Antibody Fv design against a DUF1330 domain-containing protein

The target was a DUF1330 domain-containing protein from Pseudomonadota.

Target sequence: MLKKIMLSALVMASMTAHAMASRPAYYVAEFQATDPQGIKPYSEQVESTFKPYSGRFIVRGGVLDVKEGFGAQGRLVIIKFDSLKQAQDWYNSAGYQKIIPIRHRSGNSRTYIVEGQLD

Starting Fv, with heavy (HC) and light (LC) chains each numbered sequentially: VH: QVQLVQSGAEVKKPGASVKVSCKAFGYIFIRDMIHWVRQAPGQGLEWVGWIIPENGRTNYAQKFQGRVTMTRDTSISTAYMELSRLRSDDTAVYYCARVRFITNKADIWGQGTMVTVSS VL: DIQMTQSPSSVSASVGDRVTIACRASESIEDYLNWYQQRPGKAPQLLIYAASKLHSGVPSRFSGSGSGTDFTLTINSLQPEDFATYYCQQAYSKNRTFGGGTKLEIK

The predicted pose of the binder on its target:
């Protein structure tokens, strides 16, 4: 009886921990600069806005080798977050929203957040 | 073949308006900028402004602010530049050019449209 | 606006010569500088972008150098087809500007 109760508690704790495990998420941005000078303040500040939310660059304007189709429209940036919620909380944060107008007036962009797989 | 084909030469009187067209062939019109550049007889190149065909956003040189309007029709891959309240020193060849976002290079130019303003 | 100053305004040279054209920006434009060639009666054509990168199909006798405010276009072993007017252009600010041009005349 005691072993069955402890086993059930361990399974529930494991299932609870597993159910709370979060997949990573990726903010993807394709940026077409119309004002390379004007984007500089955004580029200088953006990292400080996402670091508190677990964000880190994994692609920052690297060479794009297009194999089929047209590829990214502009410079490609990918920021990895530990969870979808953290990526969303960052995007909606006061810190990021304060600088987002700089990006909007300095170029054309396509941005989205995508949930990744556990690994 | 990638090319830009402009409308034909125009003769105008002072105070009139002119609208020059620029039709794109051989590439996806909304993926790049269109810039307008003019050249008075015997003079250098002068930047007039740009338009982003995807969303219609524009930026004009201060000299032309209030007199120039740049538009586009994405359904026929055509950009337009309208210059109003013409005066004799607006006599020039007007070029459209495709400008790539990442490299900021004007790699394809239209043949030019001569606009003559005479009384 | 960022002002672009070219020098000289004109130059005469012989086939086979090395020609250098200077371009100066009124403030730093990093490497956001393009060079264009315009033959008489023709539309401009791109030669160099990002200060030093050769556009596809441009002969290797053309080269660009510089960053910040001072830039140079060099033509090695001048050919008859190189007589034209050359323009620099900054693409750093959203208000693009051209230099005044340099006319290259072949002796």
């Amino acid at each position: 009886m005691l072993k069955k109760i402890m086993l059930s508690a361990l399974v529930m704790a494991s299932m609870t921990a597993h159910a709370m495990a979060s997949r990573p998420a990726y903010y993807v941005a394709e940026f077409q600069a119309t004002d390379p000078q004007g984007i500089k303040p955004y580029s200088e500040q953006v990292e400080s806005t996402f670091k508190p939310y677990s964000g880190r660059f994994i692609v920052r304007g690297g060479v794009l080798d297009v194999k089929e189709g047209f590829g990214a429209q502009g410079r490609l940036v990918i920021i990895k977050f530990d969870s979808l919620k953290q990526a969303q909380d960052w995007y909606n944060s006061a810190g990021y929203q304060k600088i987002i107008p700089i990006r909007h007036r300095s170029g054309n962009s396509r941005t989205y957040i995508v949930e990744g797989q556990l690994d | 073949q990638v090319q830009l084909v402009q409308s034909g030469a125009e003769v105008k009187k002072p105070g009139a308006s002119v609208k020059v067209s620029c039709k794109a062939f051989g590439y996806i019109f909304i993926r790049d900028m269109i810039h307008w550049v003019r050249q008075a007889p015997g003079q250098g190149l002068e930047w007039v402004g740009w338009i982003i065909p995807e969303n219609g956003r524009t930026n004009y040189a201060q000299k032309f602010q209030g007199r120039v309007t740049m538009t586009r029709d994405t359904s026929i891959s055509t950009a337009y530049m309208e210059l109003s309240r013409l005066r004799s020193d607006d006599t020039a060849v007007y070029y459209c050019a495709r400008v790539r976002f990442i490299t900021n290079k004007a790699d394809i130019w239209g043949q030019g449209t001569m606009v003559t303003v005479s009384s | 606006d960022i002002q672009m100053t070219q020098s000289p305004s004109s130059v005469s040279a012989s086939v086979g010569d090395r020609v250098t054209i200077a371009c100066r920006a009124s403030e730093s434009i990093e490497d956001y500088l393009n060079w264009y060639q315009q033959r008489p009666g023709k539309a401009p054509q791109l030669l160099i972008y990002a200060a030093s990168k050769l556009h596809s199909g441009v002969p290797s006798r053309f080269s660009g150098s510089g960053s910040g405010t001072d830039f140079t276009l060099t033509i090695n072993s001048l050919q008859p087809e190189d007589f034209a007017t050359y323009y620099c252009q900054q693409a750093y600010s959203k208000n693009r500007t051209f230099g005044g041009g340099t006319k290259l005349e072949i002796k």

Nothing was measured in a lab, so every structure and outcome here is a computed prediction.

Trial 1 made HC I102L and LC R96Y in the starting design, the first template, and ranked far lower. HC Ile102 had rested on target Gly74, and LC Arg96 had hydrogen-bonded to the backbone of target Thr34. The variant could not be placed reliably on the target, and neither replacement could be blamed alone.

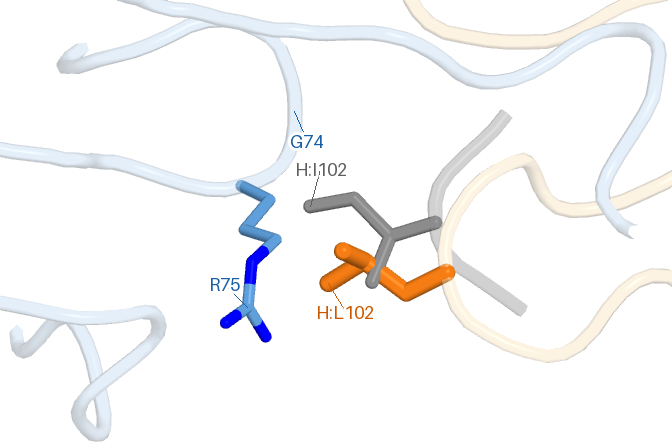
HC I102L is shown with the old side chain gray, the new one orange, and target Gly74 and Arg75 blue. The close-ups each come from a single predicted structure, whose polar contacts are dashed; the text follows the consensus of the predictions, so the two can differ.

In trial 2, HC I28K with LC Y92S was computed to be unfavorable. Lysine kept the isoleucine's contact with target Phe70. Serine kept a backbone-to-backbone hydrogen bond with target Gln37 but gave up the tyrosine's packing on target Pro36, Gln37 and Lys40. Uncovering that patch was a plausible cost, though so was putting a charge beside a phenyl ring.

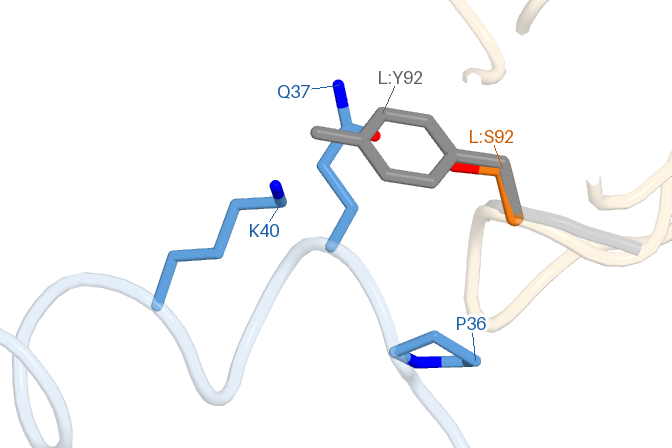
LC Y92S is shown with target Pro36, Gln37 and Lys40.

Trial 3 combined HC I52M, LC A91R and LC Y92L, and predicted affinity fell sharply. HC Ile52 had sat against target Thr34, while LC Ala91 had grazed target Pro36 next to LC Tyr92. Arginine may have been hard to accommodate there, but no dependable complex emerged to show it.

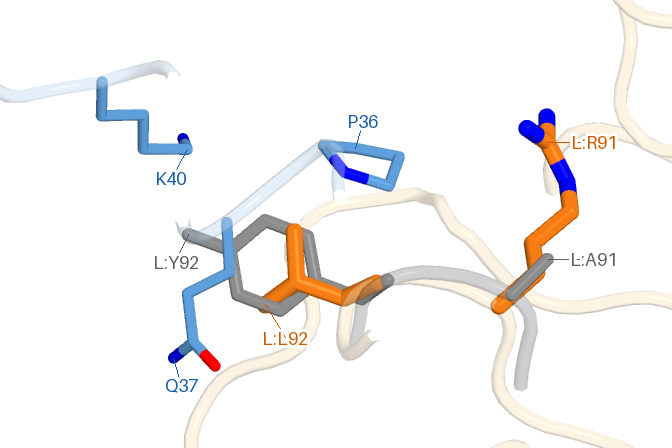
LC Y92L and A91R appear beside target Pro36, Gln37 and Lys40.

Trial 4, LC S93L with LC K94W, ranked far below the template. The serine had only skimmed target Asp35 and Gln37, and the lysine had lain against Asp35. The new binding geometry was uncertain, but two bulky hydrophobic residues probably suited this polar, acidic spot poorly.

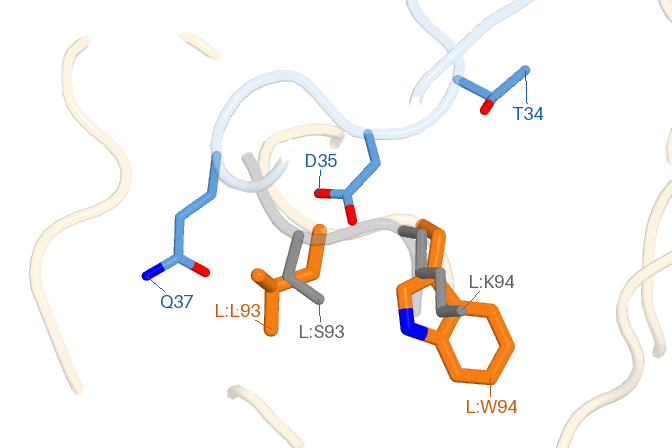
LC K94W and S93L are drawn with target Thr34, Asp35 and Gln37.

With HC F101N, LC A91F and LC K94H in trial 5, predicted affinity fell. HC Asn101 still met target Gln32 and added Gly74, while the two LC residues kept their predecessors' contacts. HC Ile30 and Arg31 even gained hydrogen bonds to the target. However, LC Tyr92 came off target Pro36, and that or the missing ring at HC 101 may have outweighed the gains.

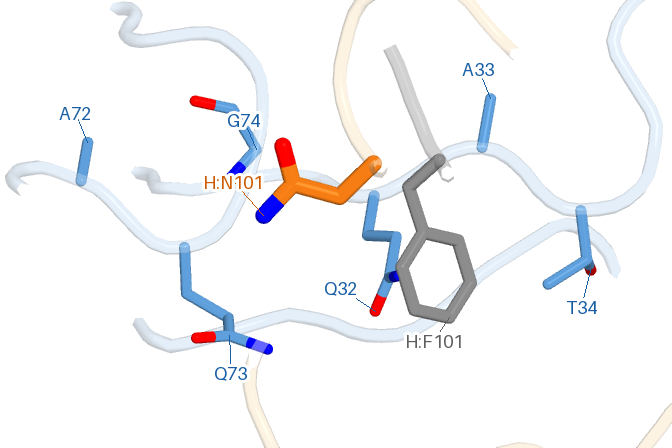
HC F101N appears among target residues including Gln32, Ala33 and Gly74.

Trial 6 paired HC I102R with LC Y92L and ranked lower. Arginine only brushed target Leu64 and Gly74, where isoleucine had packed against the glycine. LC Leu92 held target Pro36 and Gln37 but not Lys40. Either loss could have mattered.

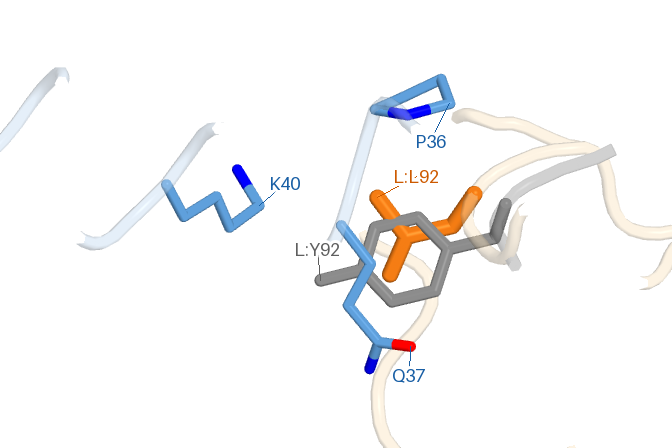
LC Y92L is shown near target Pro36, Gln37 and Lys40.

In trial 7, HC R57L, LC A91K and LC Y92S were computed to be strongly unfavorable. HC Arg57 had hydrogen-bonded to the backbone of target His104, Arg105 and Gly107, which a leucine side chain cannot do. The LC also lost a ring and gained a charge near target Pro36. Without a credible model of the complex, the cause stayed unresolved.

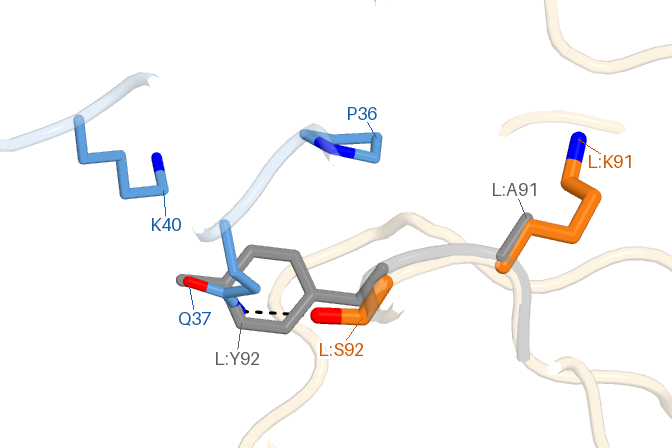
LC Y92S and A91K are shown with target Pro36, Gln37 and Lys40.

Trial 8 introduced HC I52M and LC Y32A, and predicted affinity fell steeply. No clear binding mode was found. LC Tyr32 had packed against target Pro36, and aromatic rings pair well with proline, so alanine probably left a gap. Methionine near target Thr34 was also suspect, having appeared in trial 3.

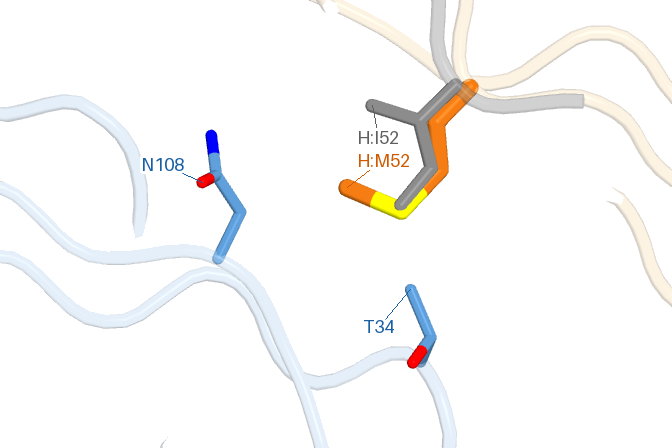
HC I52M is drawn with target Thr34 and Asn108.

Trial 9, HC I28L with HC R31K, ranked about level with the template and was not kept. Both residues still touched target Phe70, although lysine lost the arginine's contact with target Gln73. This patch seemed to tolerate conservative replacements.

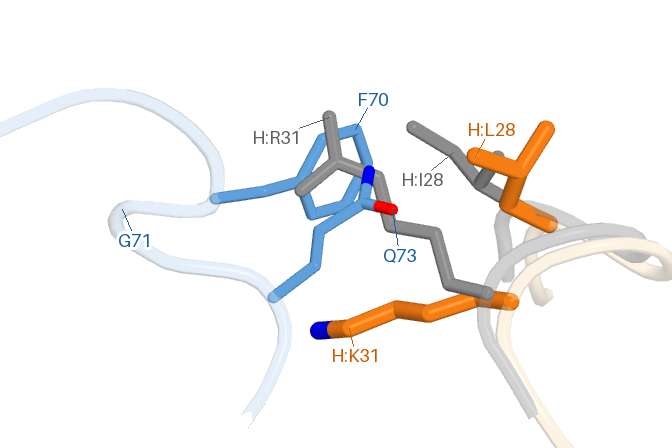
HC R31K and I28L appear with target Phe70, Gly71 and Gln73.

Trial 10 brought in HC R31K, HC R57Q and LC Y92L, and predicted affinity was essentially unchanged, so the template stayed. HC Lys31 hydrogen-bonded to the backbone of target Phe70, and HC Gln57 traded the arginine's backbone bonds for one to target Asn108. LC Leu92 let go of target Lys40, but LC Tyr32 picked it up. HC Met33 and LC Arg96 lost their hold on target Thr34. Gains and losses apparently balanced.

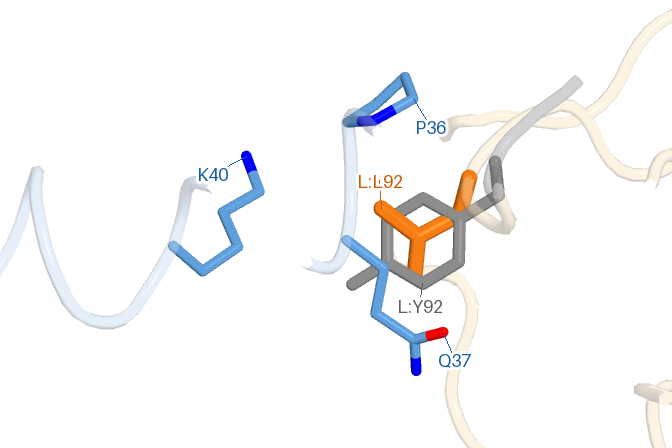
LC Y92L is drawn beside target Pro36, Gln37 and Lys40.

Trial 11 combined HC E54S, I102L and N104Q, and predicted affinity rose sharply, making this the new template. HC Asn104 had hardly reached target Ala33 and Pro36. Glutamine, one methylene longer, hydrogen-bonded to the Ala33 backbone and packed against Pro36. HC Leu102 kept target Gly74, HC 54 remained peripheral, and HC Arg57 lost its bond to target Gly107. The glutamine's reach was the likeliest explanation, though it was not tested alone. Since HC Leu102 was tolerated here, LC R96Y became the stronger suspect in trial 1.

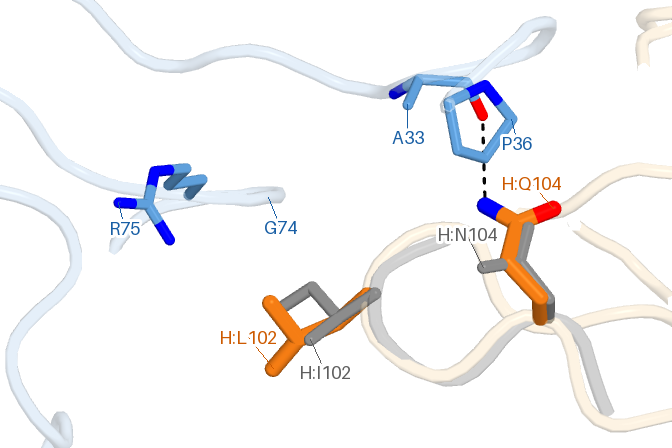
HC I102L and N104Q are shown with target Ala33, Pro36, Gly74 and Arg75.

In trial 12, HC Q104T with LC Y92M ranked below the new template. Methionine preserved the tyrosine's contacts, whereas the short threonine made no lasting contact with the target. HC Arg57 regained target Gly107 without rescuing the design, which supported the idea that reach at HC 104 mattered.

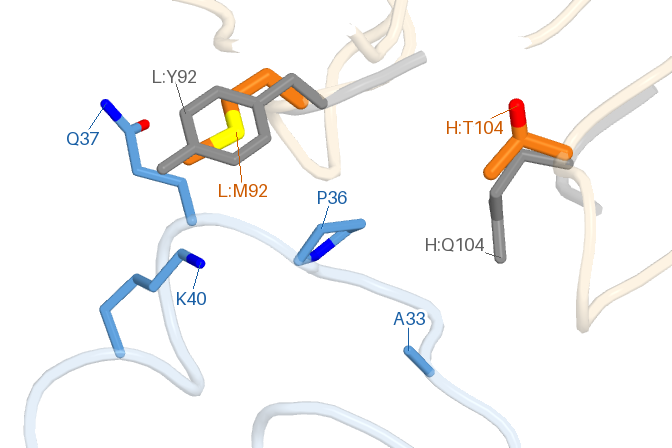
LC Y92M and HC Q104T appear with target Ala33, Pro36, Gln37 and Lys40.

Trial 13, HC R31F with HC F101Y, was computed to be favorable, and both were carried forward. HC Phe31 covered target Phe70 and Gln73 as arginine had, now offering an aromatic partner. HC Phe101 had lain on target Gln32 and Ala33, while tyrosine lay on Gln32 and Thr34 and added a hydrogen bond to target Asn108. Either the ring pairing or the added hydroxyl could have helped.

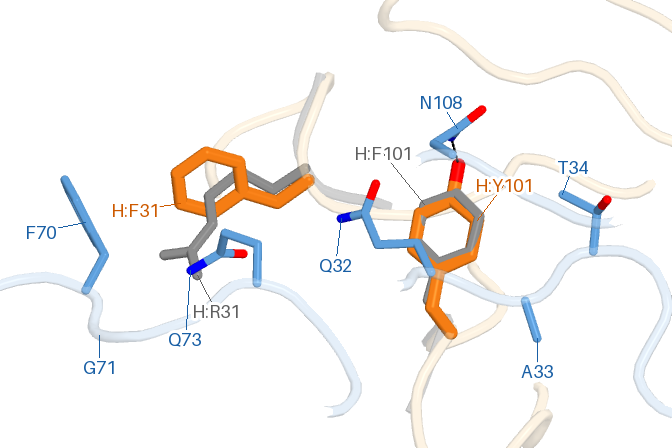
HC F101Y and R31F are shown with target residues including Gln32, Thr34, Phe70, Gln73 and Asn108.

Trial 14 made HC I52V and LC H55E, ranked higher and became the template. Isoleucine had packed against target Thr34 and Asn108, which the smaller valine only grazed. Neither residue at LC 55 made steady contact with the target, so the contacts did not explain the gain.

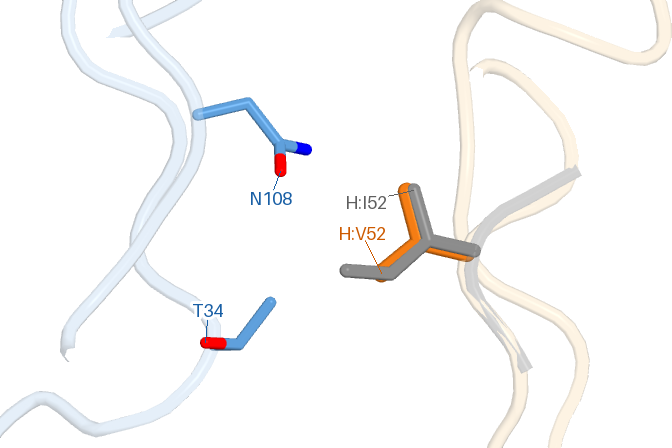
HC I52V is shown beside target Thr34 and Asn108.

That design was the best overall and ranked far above the start, with a confidently predicted interface. It carried HC R31F, I52V, E54S, F101Y, I102L and N104Q, plus LC H55E.

Final Fv: VH: QVQLVQSGAEVKKPGASVKVSCKAFGYIFIFDMIHWVRQAPGQGLEWVGWIVPSNGRTNYAQKFQGRVTMTRDTSISTAYMELSRLRSDDTAVYYCARVRYLTQKADIWGQGTMVTVSS VL: DIQMTQSPSSVSASVGDRVTIACRASESIEDYLNWYQQRPGKAPQLLIYAASKLESGVPSRFSGSGSGTDFTLTINSLQPEDFATYYCQQAYSKNRTFGGGTKLEIK

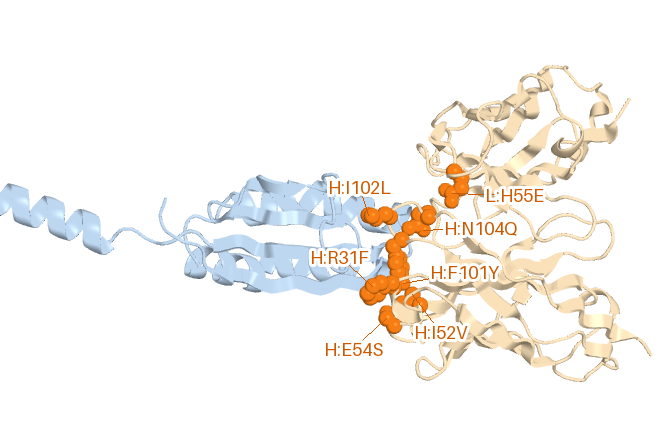
The whole final complex is shown with the target pale blue, the binder pale orange and the changed side chains as orange spheres.

Overall, the predictions favored close coverage of the target from Gln32 to Lys40. That meant tyrosines at LC 32 and 92 around target Pro36, a long polar glutamine at HC 104 reaching the target Ala33 backbone, and a tyrosine at HC 101 bridging target Gln32 and Asn108. HC Met33, HC Trp50 and LC Arg96 held target Thr34, while LC Lys94, Glu27 and Glu30 complemented target Asp35, Gln37 and Lys40, respectively. Farther out, the best design had hydrophobic side chains at HC 28 and 31 for target Phe70 and at HC 102 for target Gly74, with hydrogen-bonding ones at HC 55 and 57 for target Asn108 and His104.

The predictions disfavored designs with small residues at LC 32, LC 92, HC 101 or HC 104, bulky ones at LC 91, 93 or 94, methionine at HC 52, arginine at HC 102, or tyrosine at LC 96. Each of those replacements came with others, so these warnings are inferences.